# Mutating an antibody Fv against FeoA

Target, the ferrous iron transport system protein FeoA from Sphingomonadales: MRLSDLPLRKAAHISEIDWSSLGEAEAKRLRELGFDEGVAIEALHSGSFFSRDPIAFRVGRMTVAIRRAQASAIRVALA

Starting Fv, heavy and light variable domains: VH: EVQLQQSGTVLARPGASVKMSCEASGYTFTDSSFHWVKQRPGQGLEWIGAINPEKGKISYIQKFKGKAKLTAVTSTTSVYMELSSLTNEDSAVYYCTLLIHETMQVYWGQGTLVTVSA VL: EIVLTQSPVTLSVTPGDSVSLSCRASRDSASMLHWFQQTSHESPRLLIKYASITDSGIPSRFSGSGSGTDFTLSINSVETEDFGMYFCQQETEETATFGGGTKLEIK

Predicted complex (target, then binder):
Amino acid sequence: MRLSDLPLRKAAHISEIDWSSLGEAEAKRLRELGFDEGVAIEALHSGSFFSRDPIAFRVGRMTVAIRRAQASAIRVALA
Amino acid sequence: EVQLQQSGTVLARPGASVKMSCEASGYTFTDSSFHWVKQRPGQGLEWIGAINPEKGKISYIQKFKGKAKLTAVTSTTSVYMELSSLTNEDSAVYYCTLLIHETMQVYWGQGTLVTVSA
Amino acid sequence: EIVLTQSPVTLSVTPGDSVSLSCRASRDSASMLHWFQQTSHESPRLLIKYASITDSGIPSRFSGSGSGTDFTLSINSVETEDFGMYFCQQETEETATFGGGTKLEIK
């Protein structure tokens, strides 16, 4: 499933990242934050103030926030 | 460059109402929310409420329900806050802020000073 | 409504010192925790968003860390322009709350 569709508080791991669909700066930032195949990931919070963006995730041991559009470039498998 | 321009200083009597404005310029209308923050002299920040003009949605912290009223004019990117039944406790600087959700960018207005004197 | 407790209330330091400011939430905020700086009588500015993301244009000496209920703002080698108030803010889907603030002052 796409990371953008991962239910809150469900444990998963990254199965695939479509790096080419991301902007160059966005791809660089995600690599630096440790996004990679096999990394544990969990959705923590989705949107605020009547918006669907951003989504907060636990990635490995870090917490990050990304847009739904960026999350859609990432596929996950449930644990 | 995004800028928030707030309306000028208000001198008011207890029991009156005040309506202040916040006008955004330099941005394309996007998925965003406007927030209002109170700061009394020498005090910290208090969050009052937010309005998402595109969605027509409004929220308030409990303390300010019935006290503050937020409205927006989507065609001009202007938002307003009305404070009713003013007391000395309402004397503060009131900031508007703009949160652009897609980019996670936050902008602050210069503040509106409200002074309520008995 | 989440309560944010900031400590210390006041921190007196000499320029060049490195410091850490604490923000504790009454419950897990899912890292929807932000840090703002207010120097002099000017409007606050965002420093750190979502616990650890430095906002654009913020000097690299500022960093944020923490998760769950315990969050830290770190300033590596304080500069004279850094003295002022620091507020954490937690947001929910519809509301937000500020902490009481930490005053960073010159020793």

The site centres on the target's G47–P54 loop and neighbouring strands. At the start, both antibody chains surround target F49 and F50, while the light chain also reaches strand residues H45, T63 and A65. Binder residues are labelled heavy or light and numbered sequentially along each chain; unlabelled residues belong to the target.

All structures and binding effects here are computed, and nothing has been measured. Each candidate is built on and compared with the reference, the best design so far.

## 1. Heavy S33T and K55R

Heavy S33 grazes target F49, and heavy K55 grazes F50. With both mutated, the candidate is predicted to bind worse and is dropped. The threonine packs on F49, and the arginine packs on F50 and hydrogen-bonds to its backbone, while light A30 loses H45. These contacts do not clearly explain the decline, and neither mutation can be singled out.

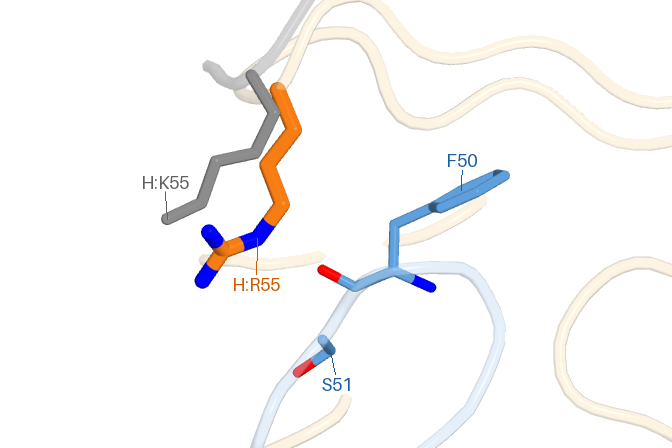
Heavy K55R beside target F50 and S51, with the old side chain gray, the new one orange and target residues blue. Here and below, any dashes link polar atoms that lie close in one sampled model; the text counts only contacts that most of the models share.

## 2. Heavy I58L and light E91G

Heavy I58 only brushes target F50, whereas light E91 packs on F49. The modelled interface deteriorates, so the reference stays. No reliable pose emerges. Glycine may leave a gap beside F49, but the leucine could also be responsible.

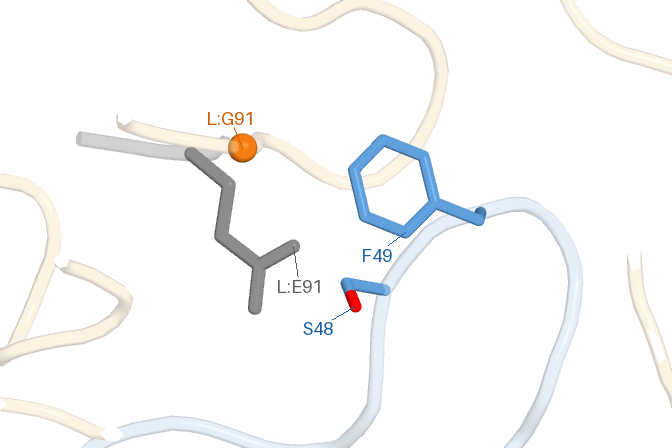
Light E91G with target S48 and F49.

## 3. Heavy N52R

In CDR-H2, heavy N52 hydrogen-bonds to the backbone of target F49 and packs on F50. Arginine here is predicted to bind much worse and is rejected. The complex cannot be placed with confidence; a long, charged side chain may not fit so close to the phenylalanines.

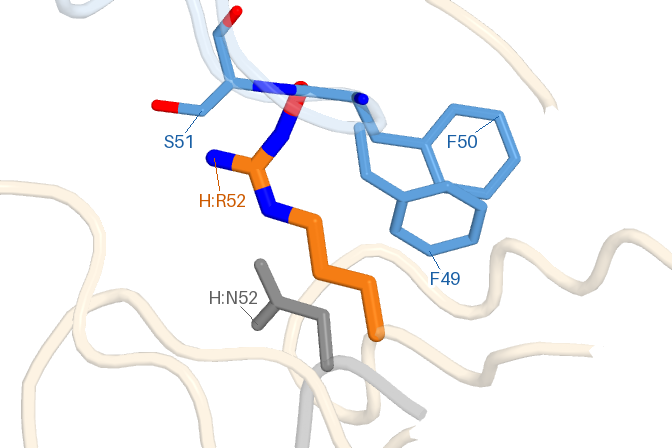
Heavy N52R with target F49, F50 and S51.

## 4. Light S52E

Light S52, in CDR-L2, hydrogen-bonds to the backbone of target T63. Predicted binding is essentially unchanged with glutamate, and serine stays. The glutamate only skims L33 and M62–V64, and the salt bridge from light D28 to target R9 disappears. Neither lost interaction seems essential.

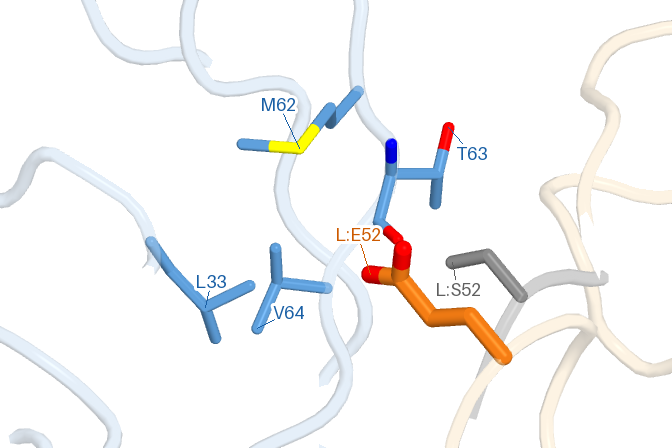
Light S52E near target L33, M62, T63 and V64.

## 5. Light S31V

Light S31, in CDR-L1, packs on and hydrogen-bonds to target T63. With valine, the modelled interface improves greatly, and this candidate becomes the reference.

Valine packs on both T63 and A65, suggesting that this strand surface suits a compact nonpolar group better than a hydroxyl. Heavy M104 now reaches R67, light S67 packs on T63, and heavy H101 bonds to the S48 backbone. The gain comes despite losing the heavy N52 hydrogen bond and the light D28 salt bridge.

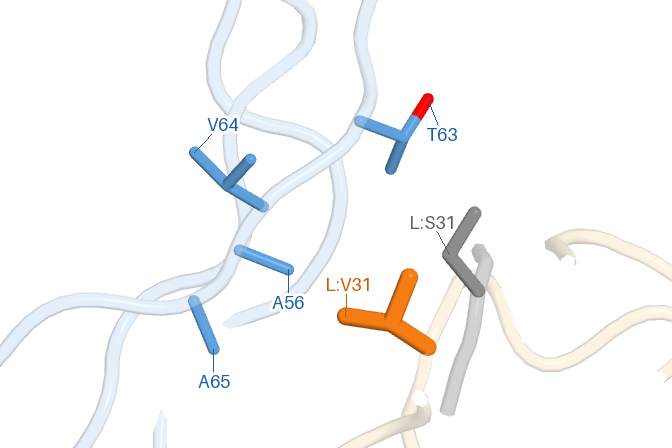
Light S31V against target A56, T63, V64 and A65.

## 6. Heavy K55S and light E94A

Heavy K55 lies at the fringe of target F50. Light E94, in CDR-L3, packs on F49 and F50 and hydrogen-bonds to their backbone. The double mutant is predicted to bind far worse and is discarded.

The serine makes no lasting contact, and the alanine keeps only F49 packing. Heavy H35 and W47 lose F49, and heavy D31 sits near the like-charged target D53. The loop probably seats less well, though the mutations' effects cannot be separated.

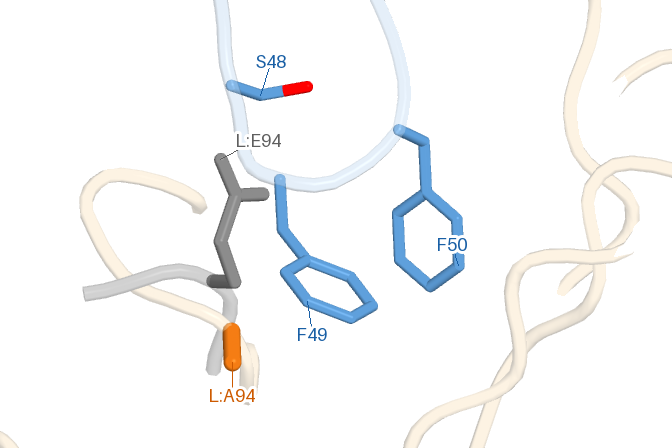
Light E94A with target S48, F49 and F50.

## 7. Heavy H101Y

Heavy H101, in CDR-H3, packs on target S48, F49 and S51 and bonds to the S48 backbone. Tyrosine is predicted to bind worse, so histidine remains. The new ring keeps F49 and S51 and adds D53, but gives up S48. Although contacts also form elsewhere, the smaller ring may fit this loop more closely.

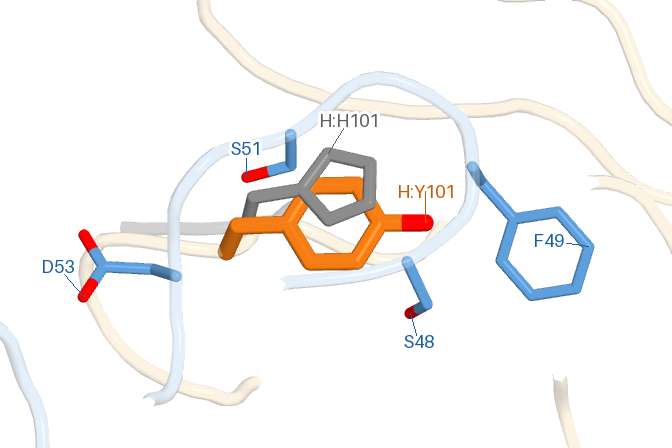
Heavy H101Y among target S48, F49, S51 and D53.

## 8. Light E91V

Light E91 now hydrogen-bonds to target S48 as well as packing on F49. The modelled interface deteriorates with valine, which is not kept. F49 packing survives, but both this residue and heavy H101 lose their bonds to S48. The position likely needs reach and a polar tip, consistent with the earlier glycine candidate.

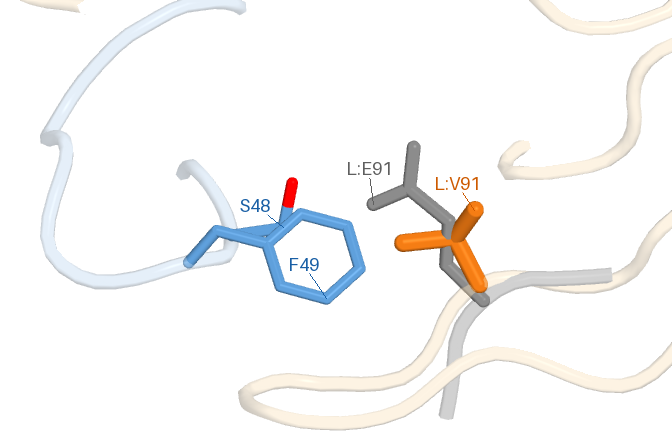
Light E91V beside target S48 and F49.

## 9. Light V31L

Light V31 rests on target T63 and A65. Lengthening it to leucine gives a candidate predicted to bind much worse, and valine stays. Leucine packs on L44 instead, while heavy M104 loses R67 and light S67 loses T63. Hydrophobicity alone is apparently insufficient: the spot seems to need valine's compact shape.

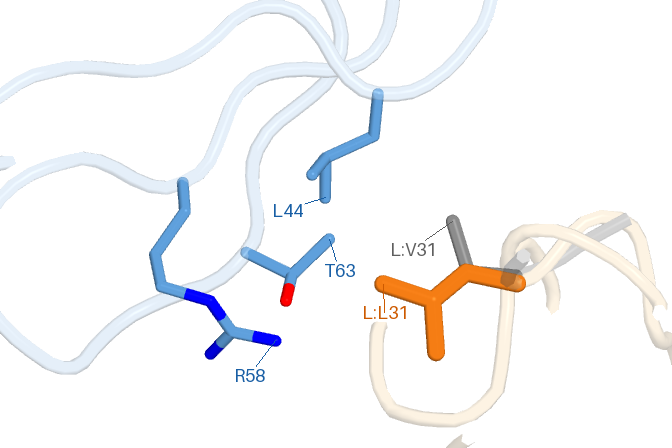
Light V31L with target L44, R58 and T63, the old binder overlaid on the new pose.

## 10. Light A30L

Light A30 makes only glancing contact with target H45 and A56. The modelled interface deteriorates with leucine, leaving the reference in place. Leucine packs on L44 and H45, but light S67 loses T63 and heavy H101 loses its S48 bond. The added bulk may nudge CDR-L1 out of its better position.

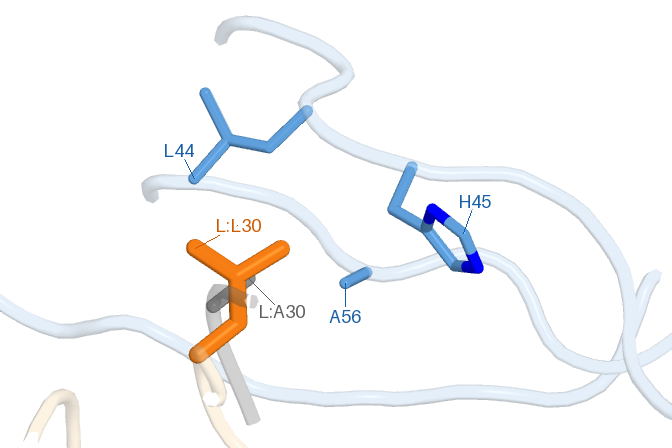
Light A30L near target L44, H45 and A56.

## 11. Light M32Y

Light M32 packs on target H45. The tyrosine candidate is predicted to bind better and takes over as the reference.

Tyrosine packs on H45, G47, P54 and A56, with hydrogen bonds modelled to their backbone. Its ring probably fills the space where the loop leaves the strands, while its hydroxyl finds polar partners unavailable to methionine. Heavy N52 regains its F49 bond but loses F50 packing, and heavy H101 trades its S48 bond for packing on D53.

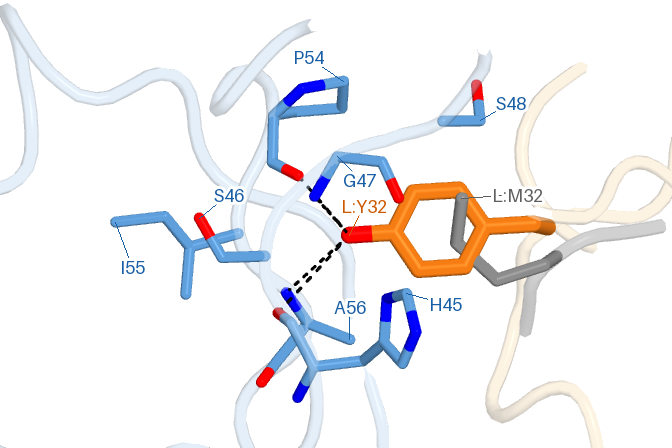
Light M32Y with target H45–S48 and P54–A56.

## 12. Heavy N52F

Heavy N52 hydrogen-bonds to the backbone of target F49. With phenylalanine, the modelled interface deteriorates sharply, and asparagine is retained. The ring packs on F50, but heavy H35 switches from F49 to F50 and heavy D31 loses S51. Together with the arginine result, this suggests too little room for a large side chain.

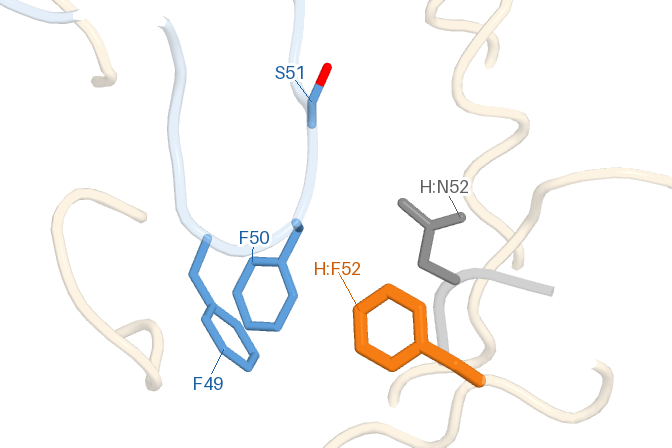
Heavy N52F beside target F49, F50 and S51.

## 13. Light Y32G

Light Y32 packs on and bonds to target H45, G47, P54 and A56. Glycine is predicted to bind far worse and is rejected. It hardly reaches H45, the pose moves, and heavy H35 and W47 lose F49. This supports the idea that the tyrosine braces the whole loop.

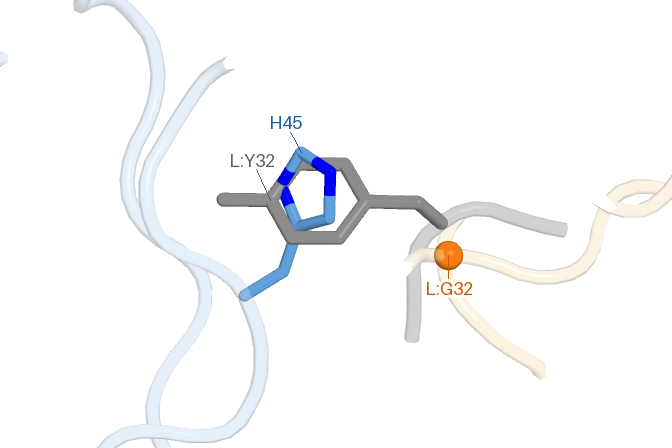
Light Y32G near target H45, the old binder overlaid on the new pose.

## 14. Light E93D

Light E93 makes backbone-to-backbone hydrogen bonds with target F49 and F50. Aspartate keeps the charge, yet is predicted to bind worse and is dropped. It only grazes F49, which also loses heavy H35, W47 and A50. Since the lost bonds involve the main chain, the shorter side chain may act indirectly, by altering CDR-L3's shape.

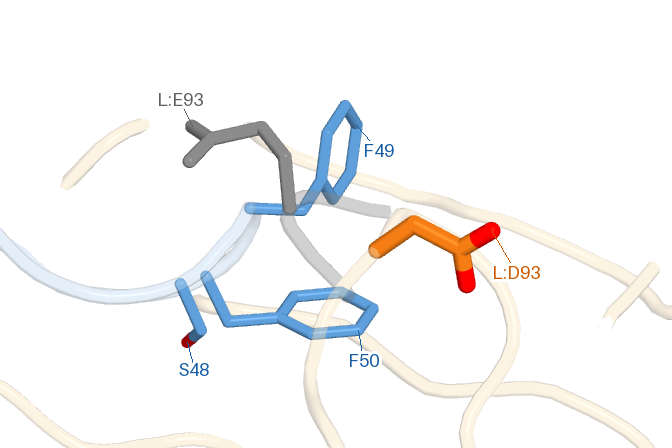
Light E93D with target S48, F49 and F50.

## 15. Light S52N and A96S

In this reference, light S52 has no stable target contact, and light A96 packs on target F49. The modelled interface improves, and both mutations are carried forward. Asparagine hydrogen-bonds to the T63 backbone, while serine preserves the F49 packing. The amide's extra reach is a plausible cause, but neither mutation is tested alone.

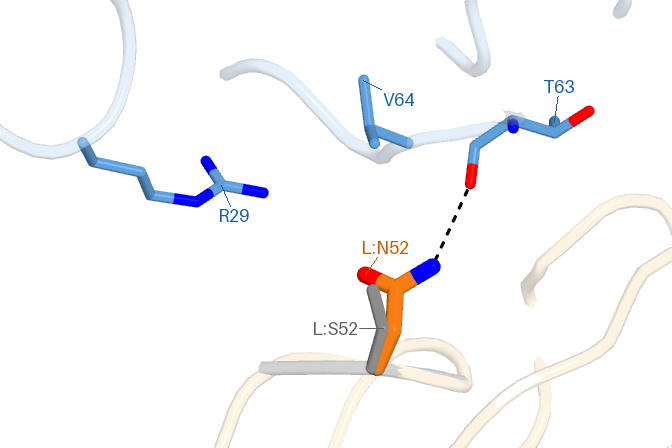
Light S52N near target R29, T63 and V64.

## 16. Light E94Y

Light E94 packs on target F50. Tyrosine is predicted to bind worse, so glutamate stays. The ring packs on F49 instead, heavy H35 and W47 lose F49, and heavy S33 and A50 pick up F50. A similar rearrangement accompanies the alanine-containing candidate, suggesting that glutamate helps hold the phenylalanines in place.

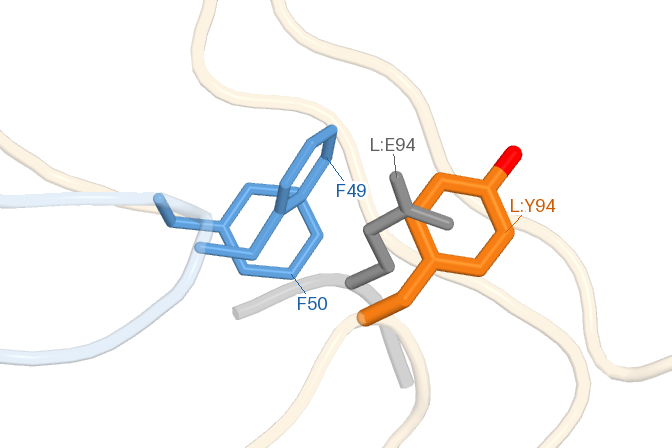
Light E94Y with target F49 and F50.

## The resulting design

Candidate 15 is the best overall, carrying light S31V, M32Y, S52N and A96S with an unchanged heavy chain. It is predicted to bind far better than the start, with a confidently modelled interface.

Final Fv: VH: EVQLQQSGTVLARPGASVKMSCEASGYTFTDSSFHWVKQRPGQGLEWIGAINPEKGKISYIQKFKGKAKLTAVTSTTSVYMELSSLTNEDSAVYYCTLLIHETMQVYWGQGTLVTVSA VL: EIVLTQSPVTLSVTPGDSVSLSCRASRDSAVYLHWFQQTSHESPRLLIKYANITDSGIPSRFSGSGSGTDFTLSINSVETEDFGMYFCQQETEETSTFGGGTKLEIK

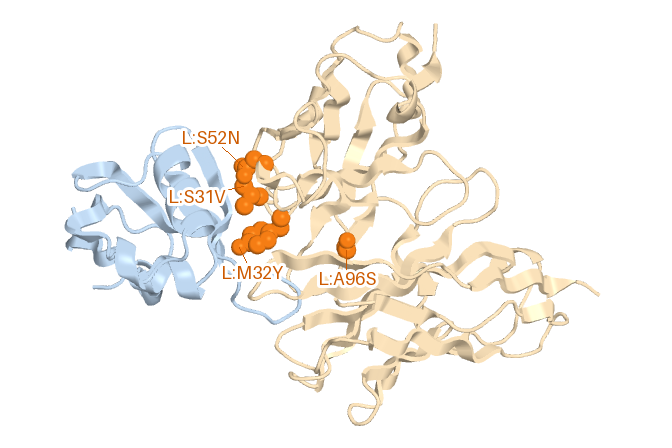
The final complex, with the target pale blue, the binder pale orange and side chains that differ from the start as orange spheres.

## What the predictions favor for this target

The predictions favor enclosing target F49 between heavy H35, W47, A50, L99 and H101 and light E91 and S96, with heavy K57 and light E94 against F50. Polar partners line this loop: a compact asparagine at heavy 52, glutamate at light 91 for S48, and the light T92–E93 backbone. Histidine at heavy 101 and glutamate at light 93 and 94 fare better than their tested replacements.

The clearest modelled gains lie in CDR-L1. Light 31 favors a small, branched, nonpolar side chain against target T63 and A65, and light 32 favors an aromatic ring with a hydroxyl between H45 and P54. Asparagine at light 52 and serine at light 96 are supported only as a pair.

The models argue against extra bulk at heavy 52 and light 30 or 31, and against removing the light 32 side chain. Added contacts are a poor guide by themselves, especially when they come at the cost of F49's seat against heavy H35 and W47.